# A minibinder against a bacterial N-acetylmuramoyl-L-alanine amidase

The target was an N-acetylmuramoyl-L-alanine amidase from Gammaproteobacteria, possibly a single domain of it, from a family of enzymes that cleave cell-wall peptidoglycan. The site comprised a helix, adjacent strands and surrounding loops. All structures and binding outcomes here were computational predictions, and none came from an assay.

Target sequence: MNEIIIHCADVPNGRGDTVEDINRWHRERGFTRDMSIAPEFNQDLQSIGYHYVIEVTGIIQSGRPLTESGAHVSGHNFNTVGICLIGRDQFTPDQWQSLRQLILDLRALLPAYTSVKGHREYNNNKTCPGFDVRTYAAQDYFPEAAHILKIT

Starting binder, 94 residues: MIEVKYLEIRFDKKTKIQTKRVALNYINKKGEIIPLRLLFIDDGKEYTIIIFLYDANGKLLKKLFEKKYKNFGSEEQAANMRRQILEKAEELFD

Here is the predicted structure of the unmutated complex.
Amino acid sequence: MNEIIIHCADVPNGRGDTVEDINRWHRERGFTRDMSIAPEFNQDLQSIGYHYVIEVTGIIQSGRPLTESGAHVSGHNFNTVGICLIGRDQFTPDQWQSLRQLILDLRALLPAYTSVKGHREYNNNKTCPGFDVRTYAAQDYFPEAAHILKIT
Amino acid sequence: MIEVKYLEIRFDKKTKIQTKRVALNYINKKGEIIPLRLLFIDDGKEYTIIIFLYDANGKLLKKLFEKKYKNFGSEEQAANMRRQILEKAEELFD
């Protein structure tokens, strides 16, 4: 693993979709995990293409094991970690805290040269993940205020 | 050198405890592959790191290391995690 790629689910900001919802949508798209790679790993999620989903409460849920390629960026699934934020372009303070912590944990375990990029850096026709990941990474993984969803 | 197989994250809504489970291979200076599992537990007050030795078939052989930290977060916590894994693995297997 040498790249972390950040995605959004492209659903309304703050809507309470879950990792199970993502798995169902990916099943409907025809995605299937290779359960032979890690047969006991996350058995209830057999279609999800991401390695991690961060729900609007900030809860991080695993998808695929890191030993399995994701299904999250056509042509760039090999040796990449897919992280999906529930939302479109504004994410809760808890989601931002969890994303930063997850990136730091992964970078502590993966090679030091591991990059952090956004989905749209691989596809000019996409707005996903709804913010500039290069700026986010350069700011020590803190977001611009415009992308913080205020929940009252 | 370490090669990470997985990092699994679970959050228990009832207890508010987050667990992270890591499966990795430590590759020592002679190129030998030593399979390790790590457990990280964050209960909101303390951060616990446990390192286990497993055999090639996934059987637990023994606990190698357990240490608790005041939860101080951020990049310092991440740097401590990798350093402690490498130092303990080198102590035991190099």

In the starting model, the binder's first strand ran along the target's Tyr52, Ser62, Leu66 and Thr67. Its second strand and its helix met the target's helix around Leu104, Asp105 and Leu109. Each mutant was built on the running best, initially this design, and compared with it.

## Facing the target's helix

The first mutant changed binder alanine 78 to threonine, at a helix position that rested against the target's Leu104. The predicted effect on binding was neutral, and alanine stayed. Threonine kept that contact and also reached the target's Ala108, suggesting room for a slightly larger group but little reward for it.

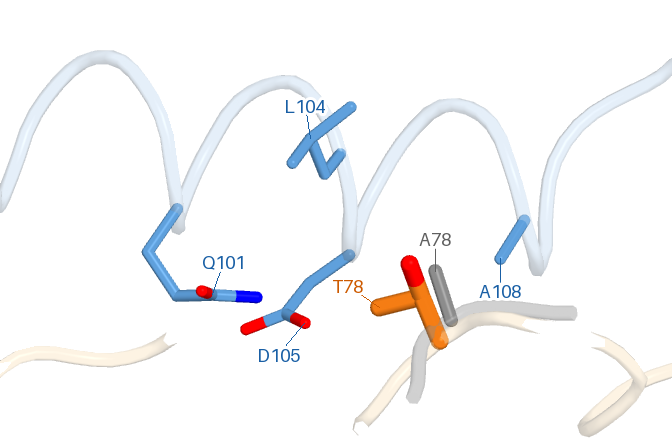
Alanine 78 to threonine, with the old side chain gray, the new one orange, and target Gln101, Leu104, Asp105 and Ala108 blue. These views use one predicted model apiece and draw its polar contacts as dashes; only those that persist from model to model count as bonds in the text.

Next came glutamine 77 to lysine, in the same binder helix, where glutamine had no lasting target contact. Under this mutation, predicted affinity went up sharply, and the mutant became the running best. Lysine only grazed the target's Gln101. Elsewhere, binder Arg37 formed a salt bridge with target Glu40, the binder's Ser74 backbone hydrogen-bonded to Gln101, and binder Leu7 traded packing on target Tyr52 for Leu109. The benefit may have come indirectly, through charge or a resettled pose.

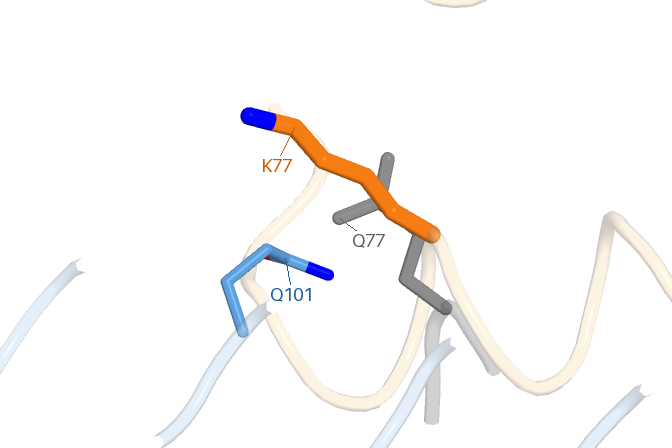
Glutamine 77 to lysine, beside target Gln101.

On the binder's second strand, lysine 20, which both lay against and formed a salt bridge with target Asp105, was changed to arginine. The computed outcome, relative to the running best, was a large loss. Arginine kept the salt bridge but not the packing, and a backbone hydrogen bond to target Leu66 and the bridge to target Glu40 disappeared. Its broader head may have fitted poorly despite the matching charge.

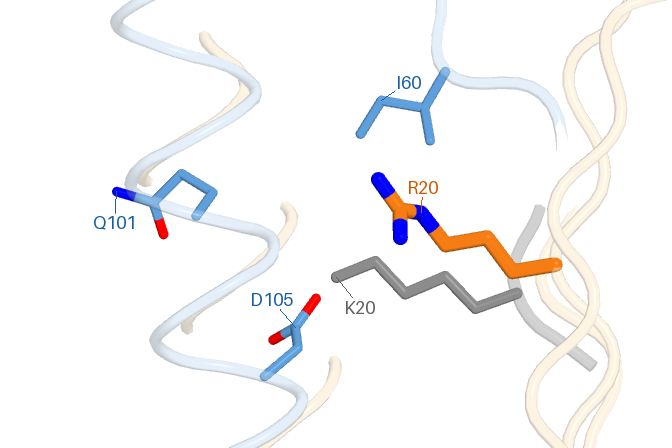
Lysine 20 to arginine, with target Ile60, Gln101 and Asp105.

Binder lysine 77, just brushing target Gln101, was then changed to threonine. This was predicted to be strongly detrimental to binding, so lysine stayed. Threonine brushed Gln101 too, but the bridge from binder Arg37 to target Glu40 was gone. With both glutamine and threonine trailing lysine, positive charge plausibly mattered here, though direct contacts did not explain it.

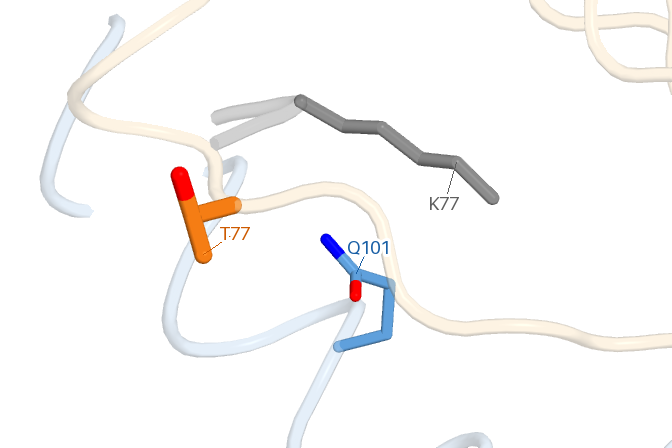
Lysine 77 to threonine, near target Gln101.

## The first strand and neighbouring positions

Isoleucine 9 to serine altered a residue in the binder's first strand that packed against target Ile60 and hydrogen-bonded through its backbone to target Ser62. The mutant's modelled grip loosened greatly, and it was dropped. Serine scarcely reached Ile60, the Ser62 bond vanished, and neighbouring binder residues left target Phe41 and Ile59. A small polar side chain probably could not anchor the strand on this hydrophobic patch.

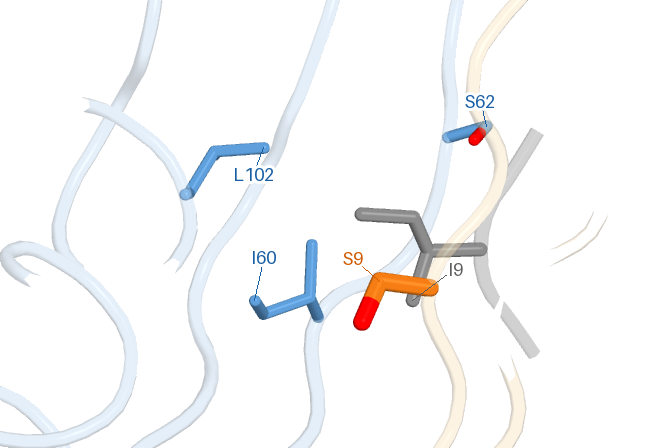
Isoleucine 9 to serine, with target Ile60, Ser62 and Leu102.

The next mutant combined phenylalanine 11 to tyrosine, in the binder's first strand, with serine 74 to alanine, in its helix. The phenylalanine had rested on target Ile59, and the serine had hydrogen-bonded to target Gln101 through both backbone and side chain. On this prediction, the pair would make binding stronger, and both entered the running best. Tyrosine stayed on Ile59, alanine kept the backbone bond while packing against Gln101, and binder Ile9 regained target Tyr52. The serine hydroxyl appeared dispensable, but neither mutation could be credited alone.

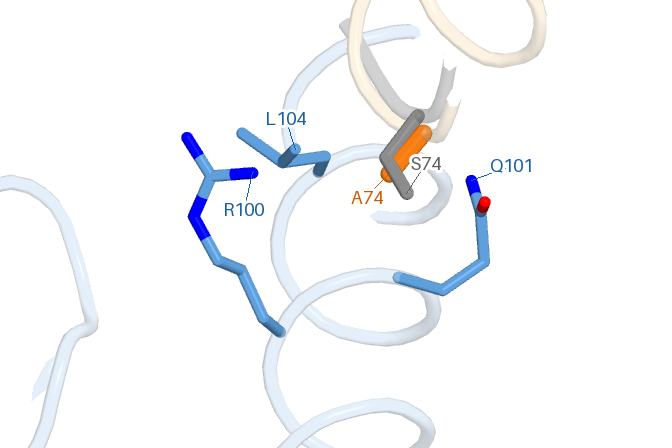
Serine 74 to alanine, with target Arg100, Gln101 and Leu104.

Glutamate 8, a first-strand binder residue that lay on target Phe41 and hydrogen-bonded to the backbone of target Asn42, was changed to arginine. The predicted effect on binding was neutral, leaving glutamate in place. Arginine also engaged both residues, although binder Tyr6 lost target Ala38 and Glu40. A long side chain of either charge seemed able to cover Phe41.

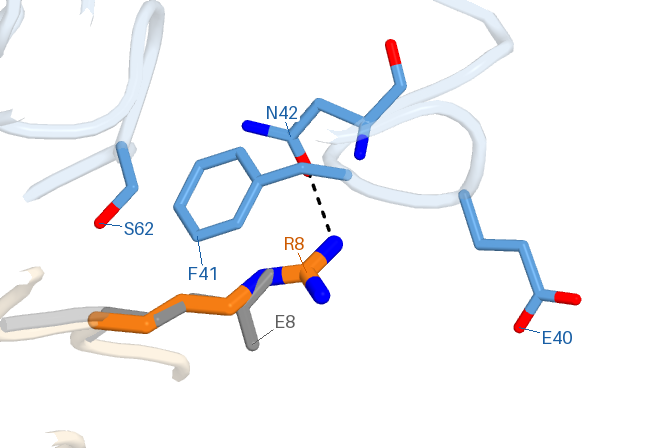
Glutamate 8 to arginine, with target Glu40, Phe41, Asn42 and Ser62.

Further back on that strand, lysine 5 to tyrosine was paired with tyrosine 6 to arginine. Binder Lys5 had paired its backbone with target Leu66 and Thr67 and packed on the latter. Binder Tyr6 had covered target Ala38, Glu40, Phe41 and Pro65, hydrogen-bonding to Glu40. Under these mutations, predicted affinity went down, and neither was kept. The new tyrosine touched Thr67 without the backbone pairing, and arginine held only Phe41. The strand had probably loosened, though either mutation could have been responsible.

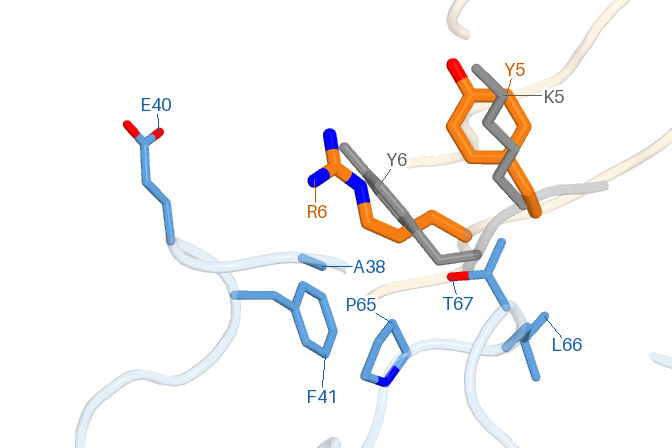
Lysine 5 to tyrosine and tyrosine 6 to arginine, with target Glu40, Phe41, Pro65, Leu66 and Thr67.

Leucine 7 to isoleucine was tried together with alanine 78 to aspartate. Binder Leu7 had packed against target Leu106 and Leu109, its backbone bonded to target Tyr52, while the alanine sat on target Leu104. The computed outcome was a large loss against the running best. Isoleucine kept Tyr52 and Leu109 but exchanged Leu106 for target Leu66 and Leu110, and binder Lys5 lost its backbone pairing. Aspartate landed near the like-charged target Asp105. Repulsion, a displaced strand or both could have caused the loss.

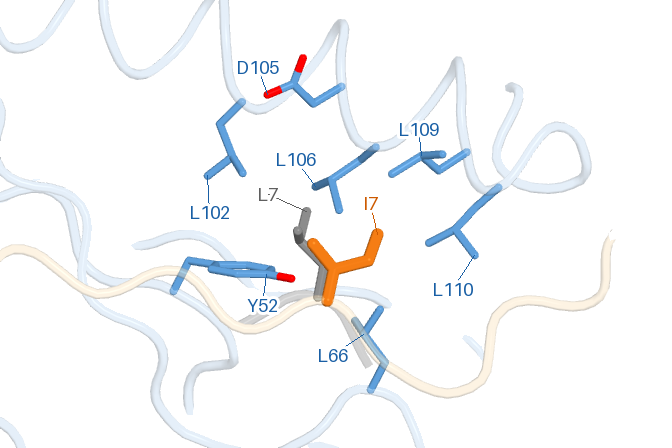
Leucine 7 to isoleucine, with target Tyr52, Leu66, Leu106, Leu109 and Leu110.

Binder alanine 78, still against target Leu104, was next changed to glycine. This was predicted to be neutral for binding and was not carried forward. Glycine left Leu104 and only skimmed target Asp105, Ala108 and Leu109. Taken with the threonine mutant, this suggested that several small, uncharged residues would serve.

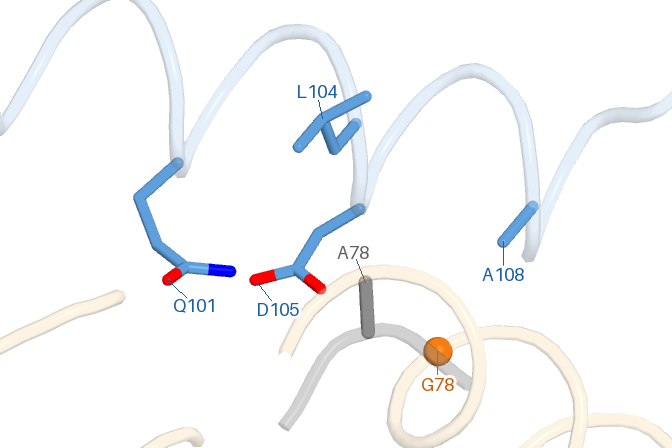
Alanine 78 to glycine, with target Gln101, Leu104, Asp105 and Ala108.

Another mutant joined leucine 7 to alanine with lysine 20 to isoleucine. These binder residues had supplied, respectively, packing on target Leu106 and Leu109 and the salt bridge to target Asp105. The modelled grip loosened markedly, and the mutant was discarded. Alanine retained only the backbone bond to target Tyr52, and isoleucine lay against Asp105 with no charge to offer. Both losses were plausibly costly, but their shares could not be separated.

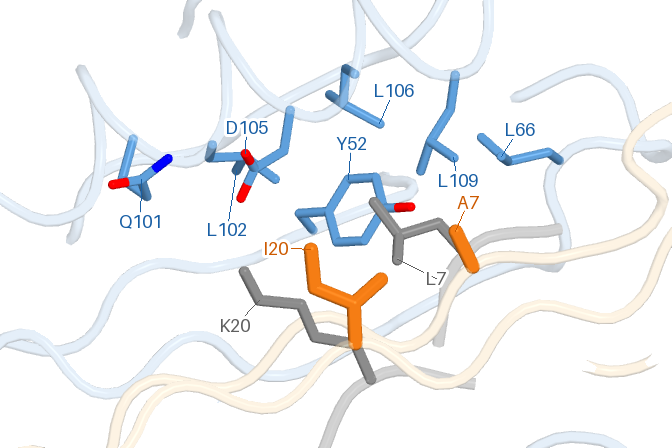
Leucine 7 to alanine and lysine 20 to isoleucine, with target Tyr52, Asp105, Leu106 and Leu109.

## Across the sheet and along the rim

Arginine 21 to phenylalanine replaced a residue of the binder's second strand that hydrogen-bonded to the backbone of target Glu40. On this prediction, the mutation would make binding weaker, so arginine stayed. Phenylalanine found no stable partner, and binder Tyr6 also let go of Glu40. The likely cost was the missing hydrogen-bond donor, which a phenyl ring could not supply.

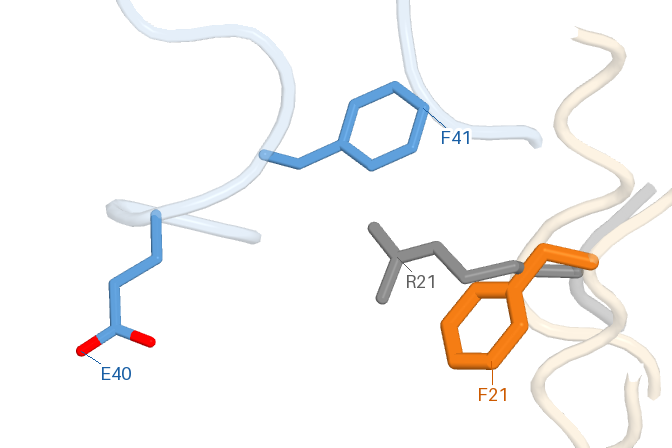
Arginine 21 to phenylalanine, with target Glu40 and Phe41.

Binder lysine 5, backbone-paired with target Leu66 and Thr67, was changed to phenylalanine. The predicted effect on binding was neutral, and lysine was retained. Phenylalanine preserved both backbone bonds and the packing on Thr67, so this position seemed to work mainly through its backbone. That cast suspicion on tyrosine 6 to arginine in the earlier pair, without isolating it.

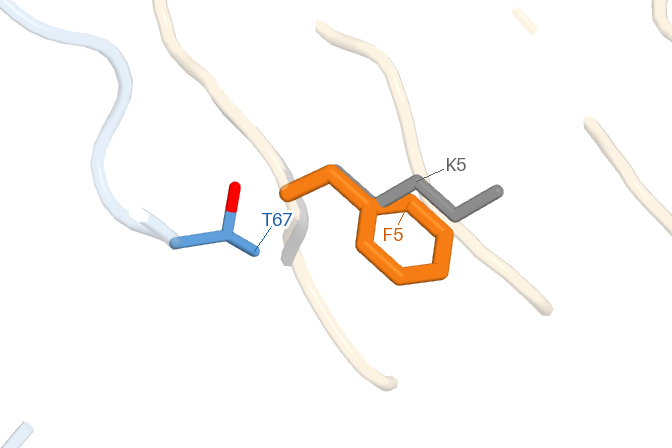
Lysine 5 to phenylalanine, beside target Thr67.

Isoleucine 2 to valine and isoleucine 9 to histidine followed, both in the binder's first strand. Ile2 had only grazed target Leu109, whereas Ile9 had packed on target Tyr52 and Ile60 and bonded to Ser62. Under the pair, predicted affinity went down steeply, and both were dropped. Valine still grazed Leu109. Histidine touched target Ile60 and Leu102 but lost Tyr52 and Ser62. Given the serine mutant, a polar residue at position 9 was the likelier cause, though it was not tested alone here.

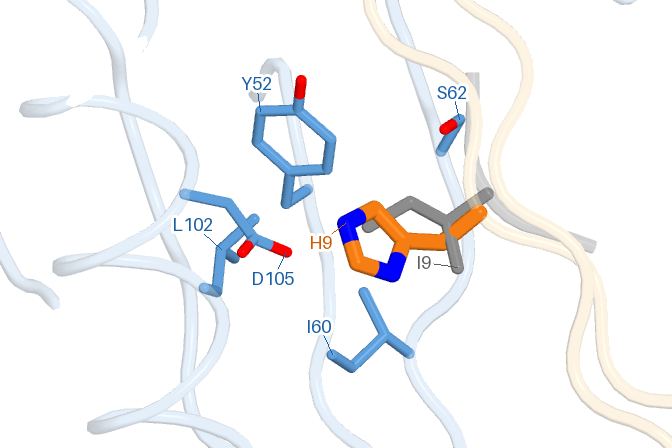
Isoleucine 9 to histidine, with target Tyr52, Ile60, Ser62 and Leu102.

On the binder's third strand, arginine 37, the salt-bridge partner of target Glu40, was changed to glutamine. The computed outcome against the running best was a loss, and arginine was kept. Glutamine made no persistent contact, and binder Tyr6 again left Glu40. The shorter, uncharged side chain presumably could not hold this acidic loop residue.

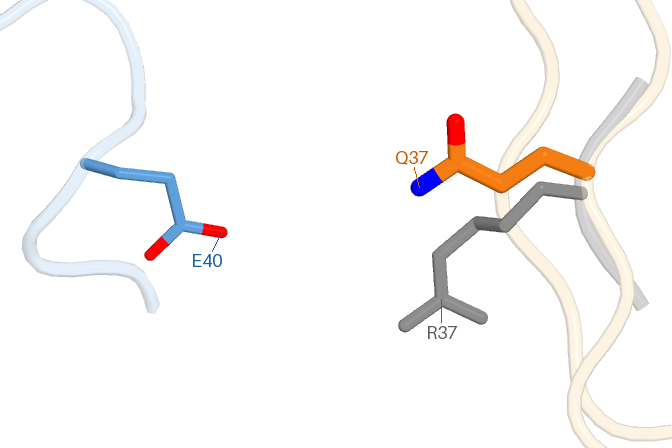
Arginine 37 to glutamine, near target Glu40.

Isoleucine 85 to valine trimmed a binder helix residue that only just reached target Leu109. This was predicted to be neutral for binding, and the running best stood. Valine no longer touched the target steadily, suggesting that the marginal contact had contributed little.

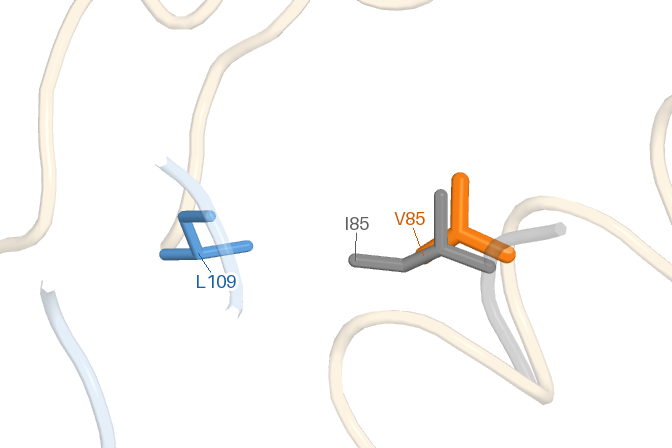
Isoleucine 85 to valine, near target Leu109.

Phenylalanine 40, in the binder's third strand and without a steady target contact, was changed to leucine. The mutant's modelled grip tightened, and it became the running best. Leucine did not engage the target either. Binder Val4 gained target Leu66 and binder Gln18 hydrogen-bonded to target Gln101, while contacts with target Ala38, Asn42 and Tyr52 were lost. Repacking within the binder may have adjusted the sheet, but the contacts gave no clear explanation.

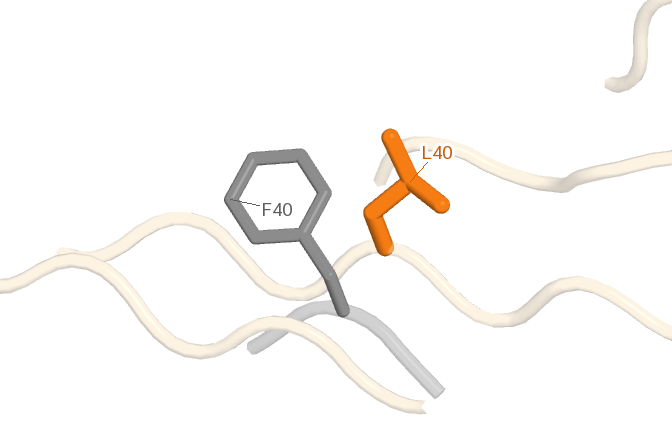
Phenylalanine 40 to leucine, with no target residue near enough to be drawn.

In the binder's helix, arginine 82 to leucine was combined with isoleucine 85 to valine. The arginine had packed on target Ala108 and hydrogen-bonded to its backbone, and the isoleucine had skimmed target Leu109. On this prediction, the pair would make binding much weaker, and it was rejected. Leucine lay against target Asp105 instead, valine lost contact, and the new contacts of binder Val4 and Gln18 disappeared. Because valine alone had been neutral in the previous running best, losing arginine's hold on Ala108 was the probable cause.

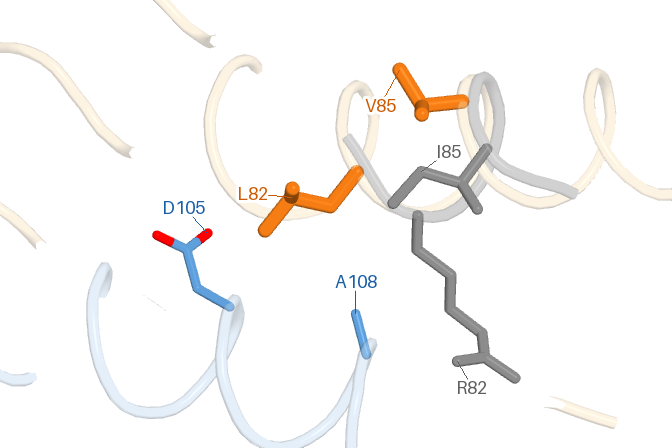
Arginine 82 to leucine and isoleucine 85 to valine, with the old binder overlaid on the new pose beside target Asp105 and Ala108.

## The whole interface

The best design overall carried phenylalanine 11 to tyrosine, phenylalanine 40 to leucine, serine 74 to alanine and glutamine 77 to lysine. It was predicted to bind far better than the starting design, with a confidently modelled interface.

Final binder: MIEVKYLEIRYDKKTKIQTKRVALNYINKKGEIIPLRLLLIDDGKEYTIIIFLYDANGKLLKKLFEKKYKNFGAEEKAANMRRQILEKAEELFD

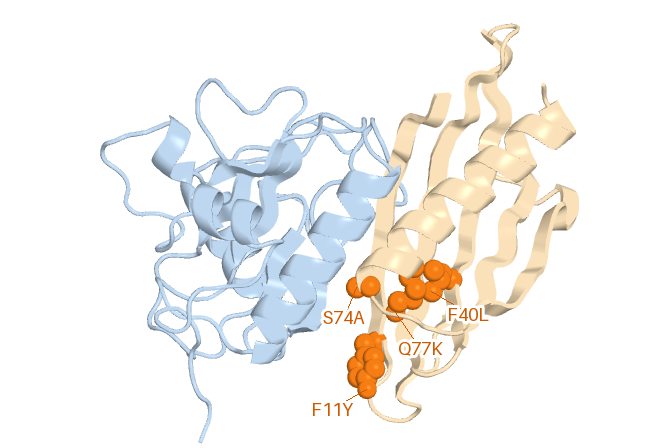
The final complex, with the target pale blue, the binder pale orange and side chains that differ from the start as orange spheres.

The predictions favored a first strand held by backbone bonds to target Tyr52 and Leu66, with aliphatic side chains alongside: binder Leu7 on target Leu106 and Leu109, and binder Ile9 on target Ile60. Binder Val4, Val22 and Met81 also covered Leu109, and Tyr6 lay on target Phe41. Among charged binder residues, they favored lysine at 20 for target Asp105, arginine at 82 for the target's Ala108 backbone, and lysine at 77. Arginines 21 and 37 were also preferred, although their contacts with target Glu40 were not evident in the final model. Leucine was favored at binder position 40, as were Tyr11 and Ala74 as a pair, while positions 5, 8, 78 and 85 tolerated some variation.

The predictions argued against polar residues at binder position 9, arginine at 20, and removing the favored positive charges. Less certainly, because they were tried only in pairs, they also argued against replacing Tyr6 or Leu7 and against placing an acid at 78, beside the target's Asp105.